# Reading an Antibody Interface on a DnaD Domain, One Swap at a Time

The surface covered by this binder is mostly greasy: helix faces lined with aromatic and aliphatic side chains, joined by a loop of small residues and prolines, with an acidic residue among them. The target is a DnaD domain-containing protein from Bacteria, and the binder is an antibody Fv, a heavy and a light variable domain. Every structure and every binding effect described here is a computer prediction; nothing has been measured.

Target sequence: MFFSVEFICSVGIPLSEIAITELGEFCNTFGSELIIEAVNRAIDENAPKWRYIRSILVSWEKKRVKTINDVAALDSQFEISK

Starting binder, heavy then light chain: VH: EVQLQQSGTVLARPGASVKMSCEASGYTFANHALHWLKKRPGQGLEWIGTIFAKYGFISYNQRFKGKAKLTAVTSTSTAYMELSSLTNEDSAVYYCTRPADIPGYSPSFGYWGQGTTLTVSS VL: DIQMTQTTSSLSASLGDRVTISCRASQDISKYLTWYQQKPDGTVKLLIYYTSNLYSGVPSRFSGSGSGTDYSLTISNLEQEDVANYFCQQSYGLPLTFGGGTKLEIK

Residues are numbered sequentially along each chain, not by an antibody scheme. On the target, the helices supply F3, E6, F7, C9, S10, V11, I36, V39, N40 and I43, and the loops supply G12 to S16, P48 and K49. In the starting binder, heavy F52, Y55 and F57 sit against F7, heavy T50 and H35 reach V11, and heavy P99 and P107 lie by S10. Light Y32 and L94 cover the loop side. Heavy D101 sits close to E6, another negative charge.

Each mutant below is compared with the template, meaning the best design so far. The starting binder is the first template.

## 1. Heavy F52Y with light S91G

Is the interaction with the target likely to be reinforced by swapping heavy F52 to Y and light S91 to G together?

Yes, it is likely reinforced, by a clear margin, and this double mutant becomes the template. Heavy F52, in CDR-H2, packs on the target's F7. Y52 keeps that contact and adds an H-bond to E6. Tyrosine probably suits this spot because it is aromatic for F7 and polar for E6. The like-charge approach of heavy D101 to E6 also disappears. Light residue 91, in CDR-L3, only grazes G12 and P14 before and after. The two swaps come together, so neither can be given the credit alone.

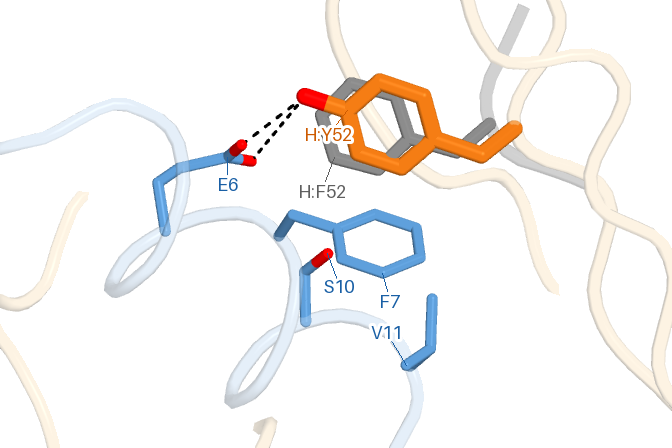
Heavy F52Y beside target residues E6, F7, S10 and V11, with the old side chain in gray, the new one in orange and the target in blue. Only one of the repeated predictions is pictured each time, with dashes for its possible hydrogen bonds; the text follows the consensus of the predictions, so the two can differ.

## 2. Heavy Y52I

Evaluate the effect of heavy Y52I on the affinity of the binder for the target.

Affinity is predicted to fall sharply, so the template stays as it was. In the template, Y52 bonds to E6 and lies against F7. For the mutant, the model finds no placement it trusts, so there are no new contacts to read. A likely reason is that isoleucine, though greasy, has neither the aromatic ring nor the hydroxyl that tyrosine brings to this pair of target residues.

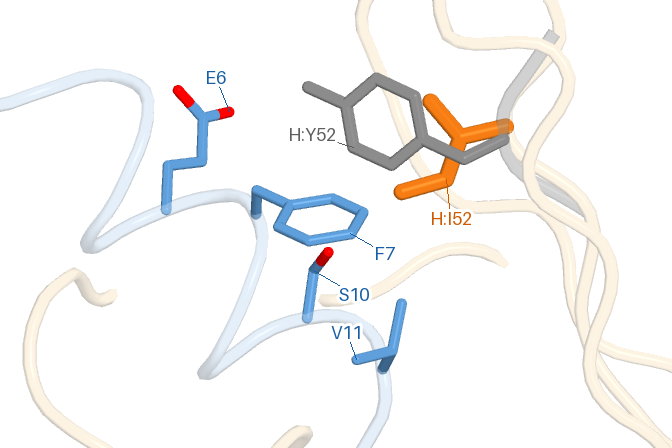
Heavy Y52I beside target residues E6, F7, S10 and V11.

## 3. Heavy T50W

If heavy T50W were made, would binding to the target suffer?

Yes, binding is expected to suffer badly, and the template is kept. T50 is a CDR-H2 residue whose modest side chain rests on the target's V11. The prediction offers no reliable position for W50. Tryptophan is far larger than threonine, so crowding against V11 is a reasonable suspicion, although no trusted contacts exist to confirm it.

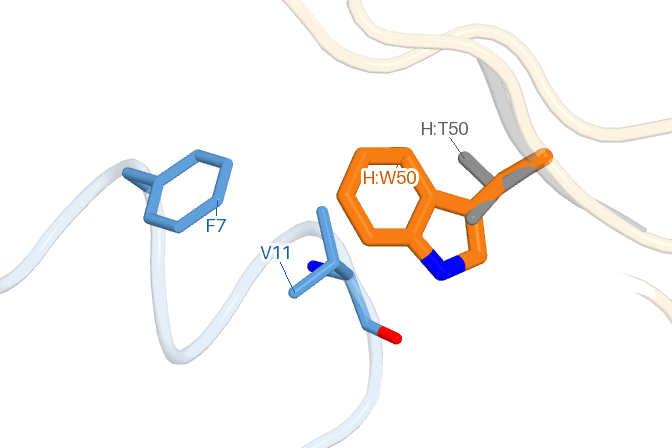
Heavy T50W, laid onto the earlier design's pose, near target residues F7 and V11.

## 4. Heavy A33Y

Comment on whether heavy A33Y favours or disfavours binding to the target.

It is predicted to disfavour binding strongly, and the template does not change. A33, in CDR-H1, makes a small contact with the target's S10. The modelled interface around Y33 is too uncertain to interpret. The probable difficulty is size: a bulky aromatic ring replaces a single methyl group where the binder already lies close to the helix.

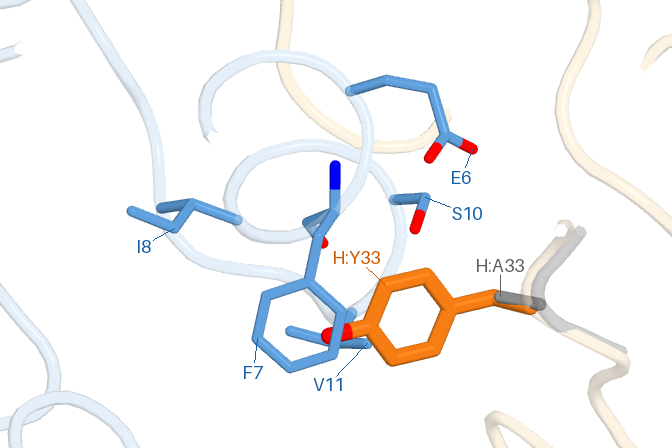
Heavy A33Y, laid onto the earlier design's pose, near target residues E6, F7, S10 and V11.

## 5. Heavy T50N

Is the heavy T50N variant a stronger binder?

No, it is predicted to be a much weaker one, and the template holds. This swap returns to the threonine that touches V11, now with a side chain much closer to it in size. Again no dependable pose emerges. Asparagine is more polar than threonine and lacks its methyl group, which may make it a poor partner for a greasy valine.

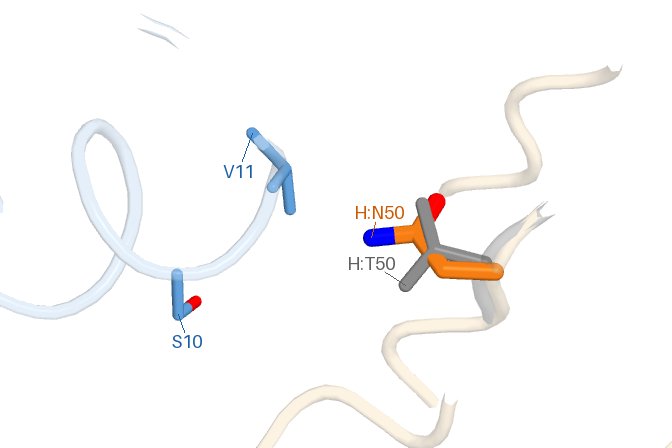
Heavy T50N, laid onto the earlier design's pose, near target residues S10 and V11.

## 6. Heavy N31Q with heavy F57M

Is the interaction with the target likely to be reinforced by combining heavy N31Q with heavy F57M?

No, it is likely to be severely undermined, so the template remains. N31, in CDR-H1, has only a marginal contact with the target's E6. F57, in CDR-H2, is far more deeply involved, lying against F7, V11, V39, N40 and I43. Neither new residue is placed with confidence. Replacing that broad aromatic ring with flexible methionine is the likelier source of harm, but the pair was never separated, so this is only an inference.

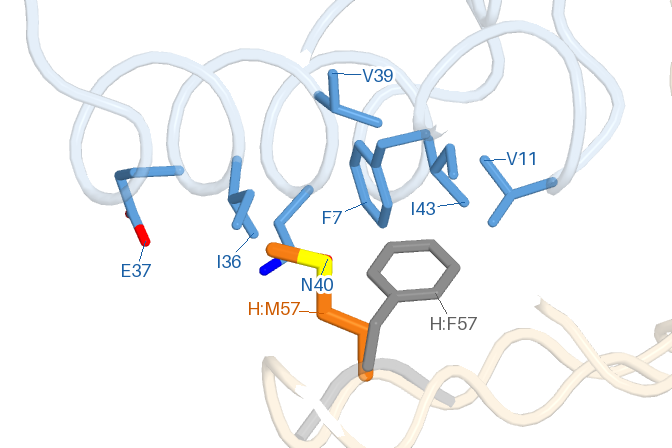
Heavy F57M, laid onto the earlier design's pose, near target residues F7, V11, V39, N40 and I43.

## 7. Heavy P103E

Evaluate the effect of heavy P103E on the affinity of the binder for the target.

Affinity is predicted to increase clearly, and the mutant becomes the new template. Residue 103 sits in CDR-H3 at the edge of the interface, where the proline has only a slight contact with the target's M1. The glutamate has the same slight contact. The listed contacts therefore do not explain the gain.

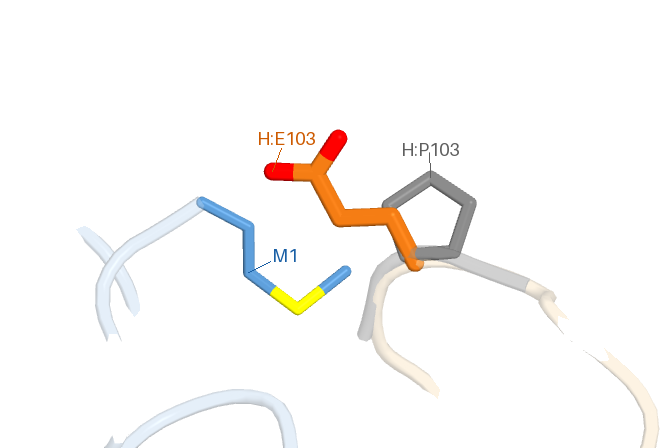
Heavy P103E beside target residue M1.

## 8. Heavy T50I with heavy Y52F

If heavy T50I and heavy Y52F were made together, would binding to the target suffer?

Yes, it is expected to suffer heavily, and the template carries on unchanged. Both residues belong to CDR-H2: T50 touches V11, while Y52 bonds to E6 and packs against F7. The model gives no trustworthy position for either replacement. Phenylalanine has no hydroxyl with which to keep the E6 bond, which probably costs something. How much of the loss belongs to I50 cannot be told from this double mutant.

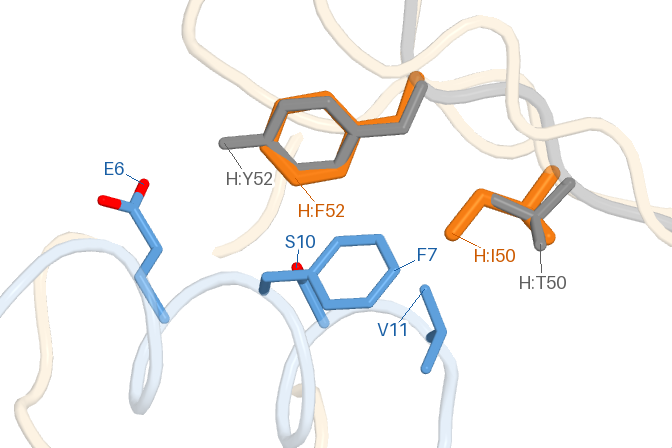
Heavy Y52F and heavy T50I near target residues E6, F7, S10 and V11.

## 9. Heavy E103L

Comment on whether heavy E103L favours or disfavours binding to the target.

It is predicted to do neither: the mutant comes out about level, and the template keeps E103. The contacts do change. Where glutamate merely brushes M1, leucine lies against F2 and V5 of the target. That extra greasy contact brings no visible benefit. Since leucine and glutamate perform alike here, the earlier gain at this position may owe more to losing proline than to adding a charge.

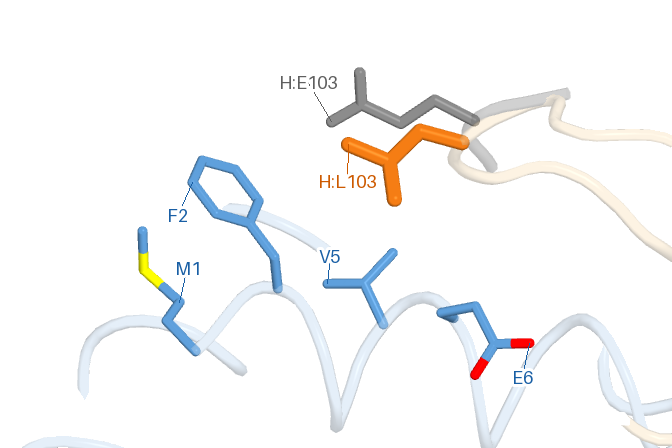
Heavy E103L beside target residues M1, F2, V5 and E6.

## 10. Light G91R with light L96S

Is the variant carrying light G91R and light L96S a stronger binder?

No, it is predicted to be a far weaker binder, and the template stands. Both positions are in CDR-L3 and both have only light contact with the target: G91 with G12 and P14, L96 with G12. Neither replacement has a reliable modelled position. Arginine is long and charged where glycine has no side chain at all, so it may crowd the loop. The serine could contribute too, and the two effects cannot be separated.

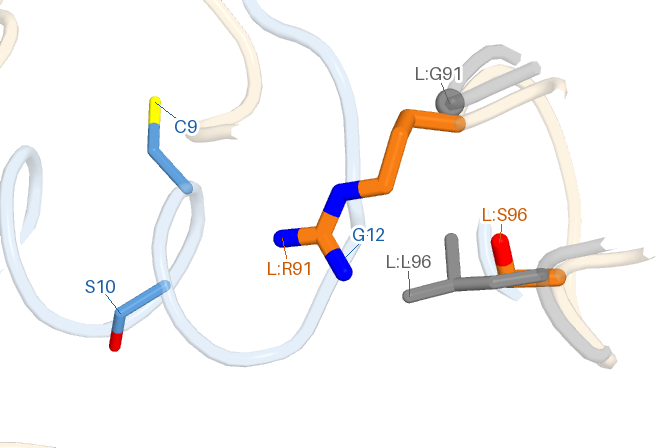
Light G91R and light L96S near target residues C9, S10 and G12.

## 11. Heavy Y52R with light G91P

Is the interaction with the target likely to be reinforced by heavy Y52R plus light G91P?

No, it is likely to be badly undermined, and the template is retained. On paper, a positive arginine facing the negative E6 looks attractive. Yet the model settles on no credible pose, so no such pairing can be claimed. Arginine also lacks the aromatic ring that Y52 lays on F7, a plausible part of the loss. Light P91 replaces a glycine that barely meets G12 and P14, and its share is unknown.

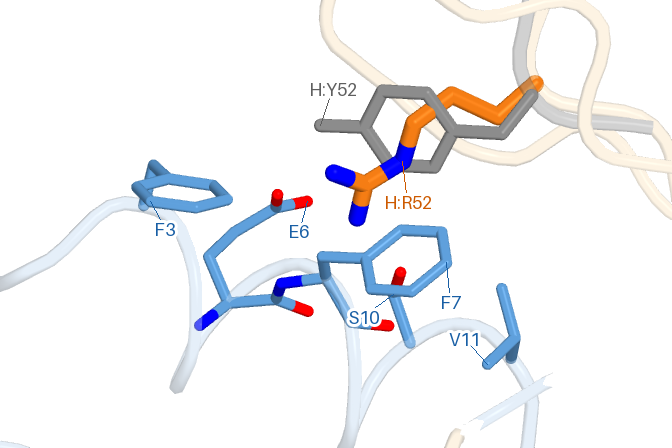
Heavy Y52R, laid onto the earlier design's pose, near target residues F3, E6, F7, S10 and V11.

## 12. Light L94I

Evaluate the effect of light L94I on the affinity of the binder for the target.

Affinity is predicted to decrease, plainly though not drastically, so the template keeps leucine. L94, in CDR-L3, packs on the target's G12 and P48, and I94 touches the same two residues. The contact list does not account for the drop. Leucine and isoleucine are equally greasy but branch differently, so a subtler matter of shape is possible.

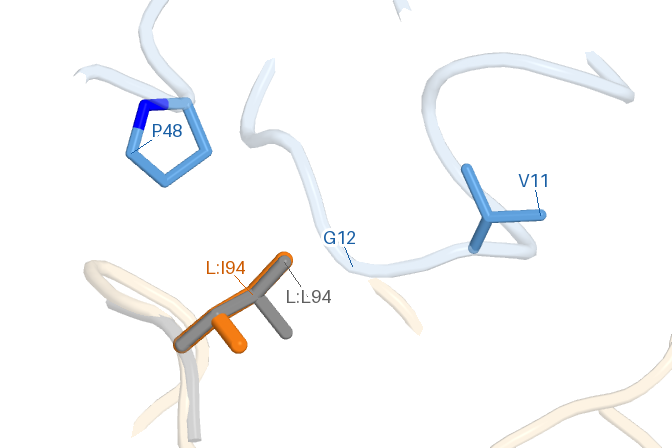
Light L94I beside target residues V11, G12 and P48.

## 13. Heavy T50G

If heavy T50G were made, would binding to the target suffer?

Yes, a severe loss is predicted, and the template is untouched. Here T50 is cut back to a residue with no side chain. The contact with V11 goes, and G50 makes no steady contact with the target. That missing contact is the simplest explanation available, and it suggests that the threonine side chain does useful work.

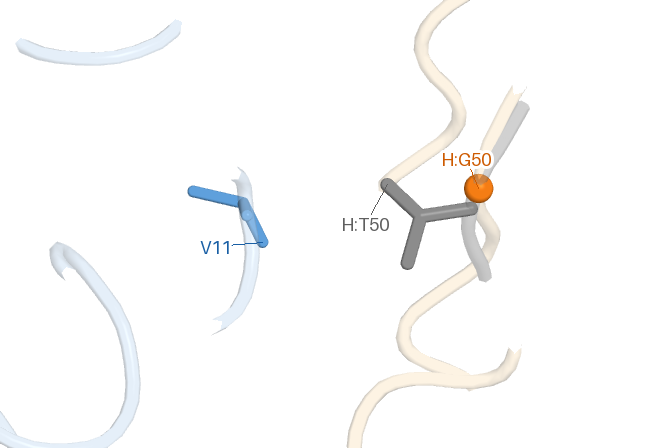
Heavy T50G beside target residue V11.

## 14. Heavy P107V

Comment on whether heavy P107V favours or disfavours binding to the target.

It is predicted to favour binding clearly, and the mutant becomes the template. P107, in CDR-H3, packs on the target's S10 and G12. V107 keeps both contacts and adds an H-bond between its own backbone and that of C9. Proline's ring limits backbone hydrogen bonding and valine's side chain does not, which probably explains the new bond and perhaps the gain.

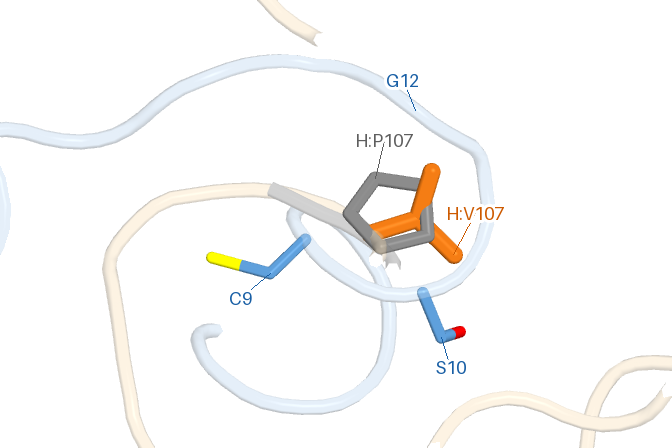
Heavy P107V beside target residues C9, S10 and G12.

## 15. Heavy Y52F with light G91S

Is the variant with heavy Y52F and light G91S a stronger binder?

No, it is predicted to be a weaker binder, by a plain margin, and the template is kept. These swaps restore the starting residues at both positions. F52 still packs on F7 but loses the H-bond to E6, a likely cost. S91, like G91, only skims G12 and P14. The result agrees with the first trial, and again the two swaps move together.

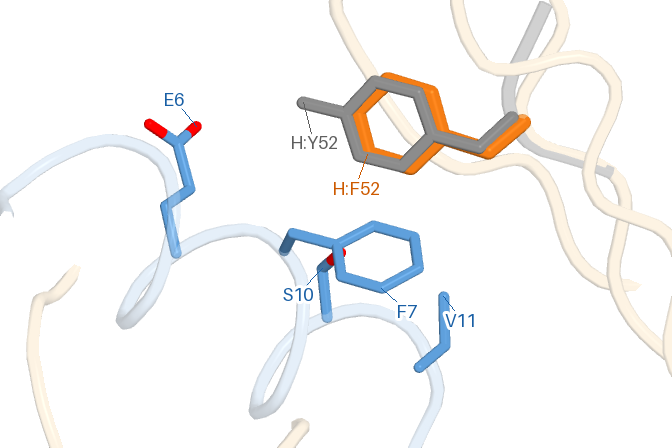
Heavy Y52F beside target residues E6, F7, S10 and V11.

## The final design

The best design is the template left by heavy P107V. It differs from the starting binder by heavy F52Y, P103E and P107V and light S91G, and is predicted to bind far better, with moderate confidence in its modelled interface.

Final binder, heavy then light chain: VH: EVQLQQSGTVLARPGASVKMSCEASGYTFANHALHWLKKRPGQGLEWIGTIYAKYGFISYNQRFKGKAKLTAVTSTSTAYMELSSLTNEDSAVYYCTRPADIEGYSVSFGYWGQGTTLTVSS VL: DIQMTQTTSSLSASLGDRVTISCRASQDISKYLTWYQQKPDGTVKLLIYYTSNLYSGVPSRFSGSGSGTDYSLTISNLEQEDVANYFCQQGYGLPLTFGGGTKLEIK

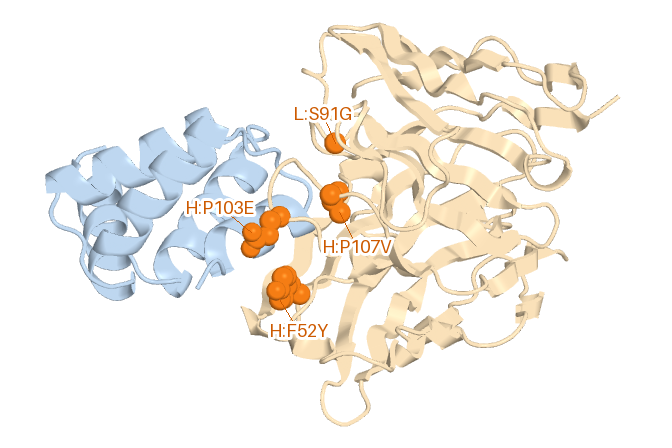
The whole final complex, with the target in pale blue, the binder in pale orange and the side chains that differ from the start as orange spheres.

## What this target wants from a binder

The predictions favour an aromatic, hydrogen-bonding residue at heavy 52. Tyrosine serves both F7 and E6, and isoleucine alone fares far worse; phenylalanine and arginine also lose, but only in company with other swaps. Heavy 50 should stay threonine: tryptophan, asparagine and glycine all fail badly there, as does isoleucine when paired with Y52F. Heavy 33 is best kept small beside S10, on the evidence of one tyrosine swap. Heavy F57 fills the greasy patch from F7 to I43 and is best left alone, though its only test was a paired one.

In CDR-H3, valine at 107 is preferred to proline, with a backbone bond to C9 as the likely benefit. At 103, glutamate beats proline and leucine matches glutamate, so more contact there is not automatically better.

On the light chain, leucine at 94 is favoured over isoleucine against G12 and P48. Glycine appears in the better designs at 91, while arginine and proline there belong to failing pairs, so bulk is best avoided, with some doubt. Overall, the predictions favour close-fitting greasy contacts, a polar group for E6, and caution about size wherever the binder already sits close.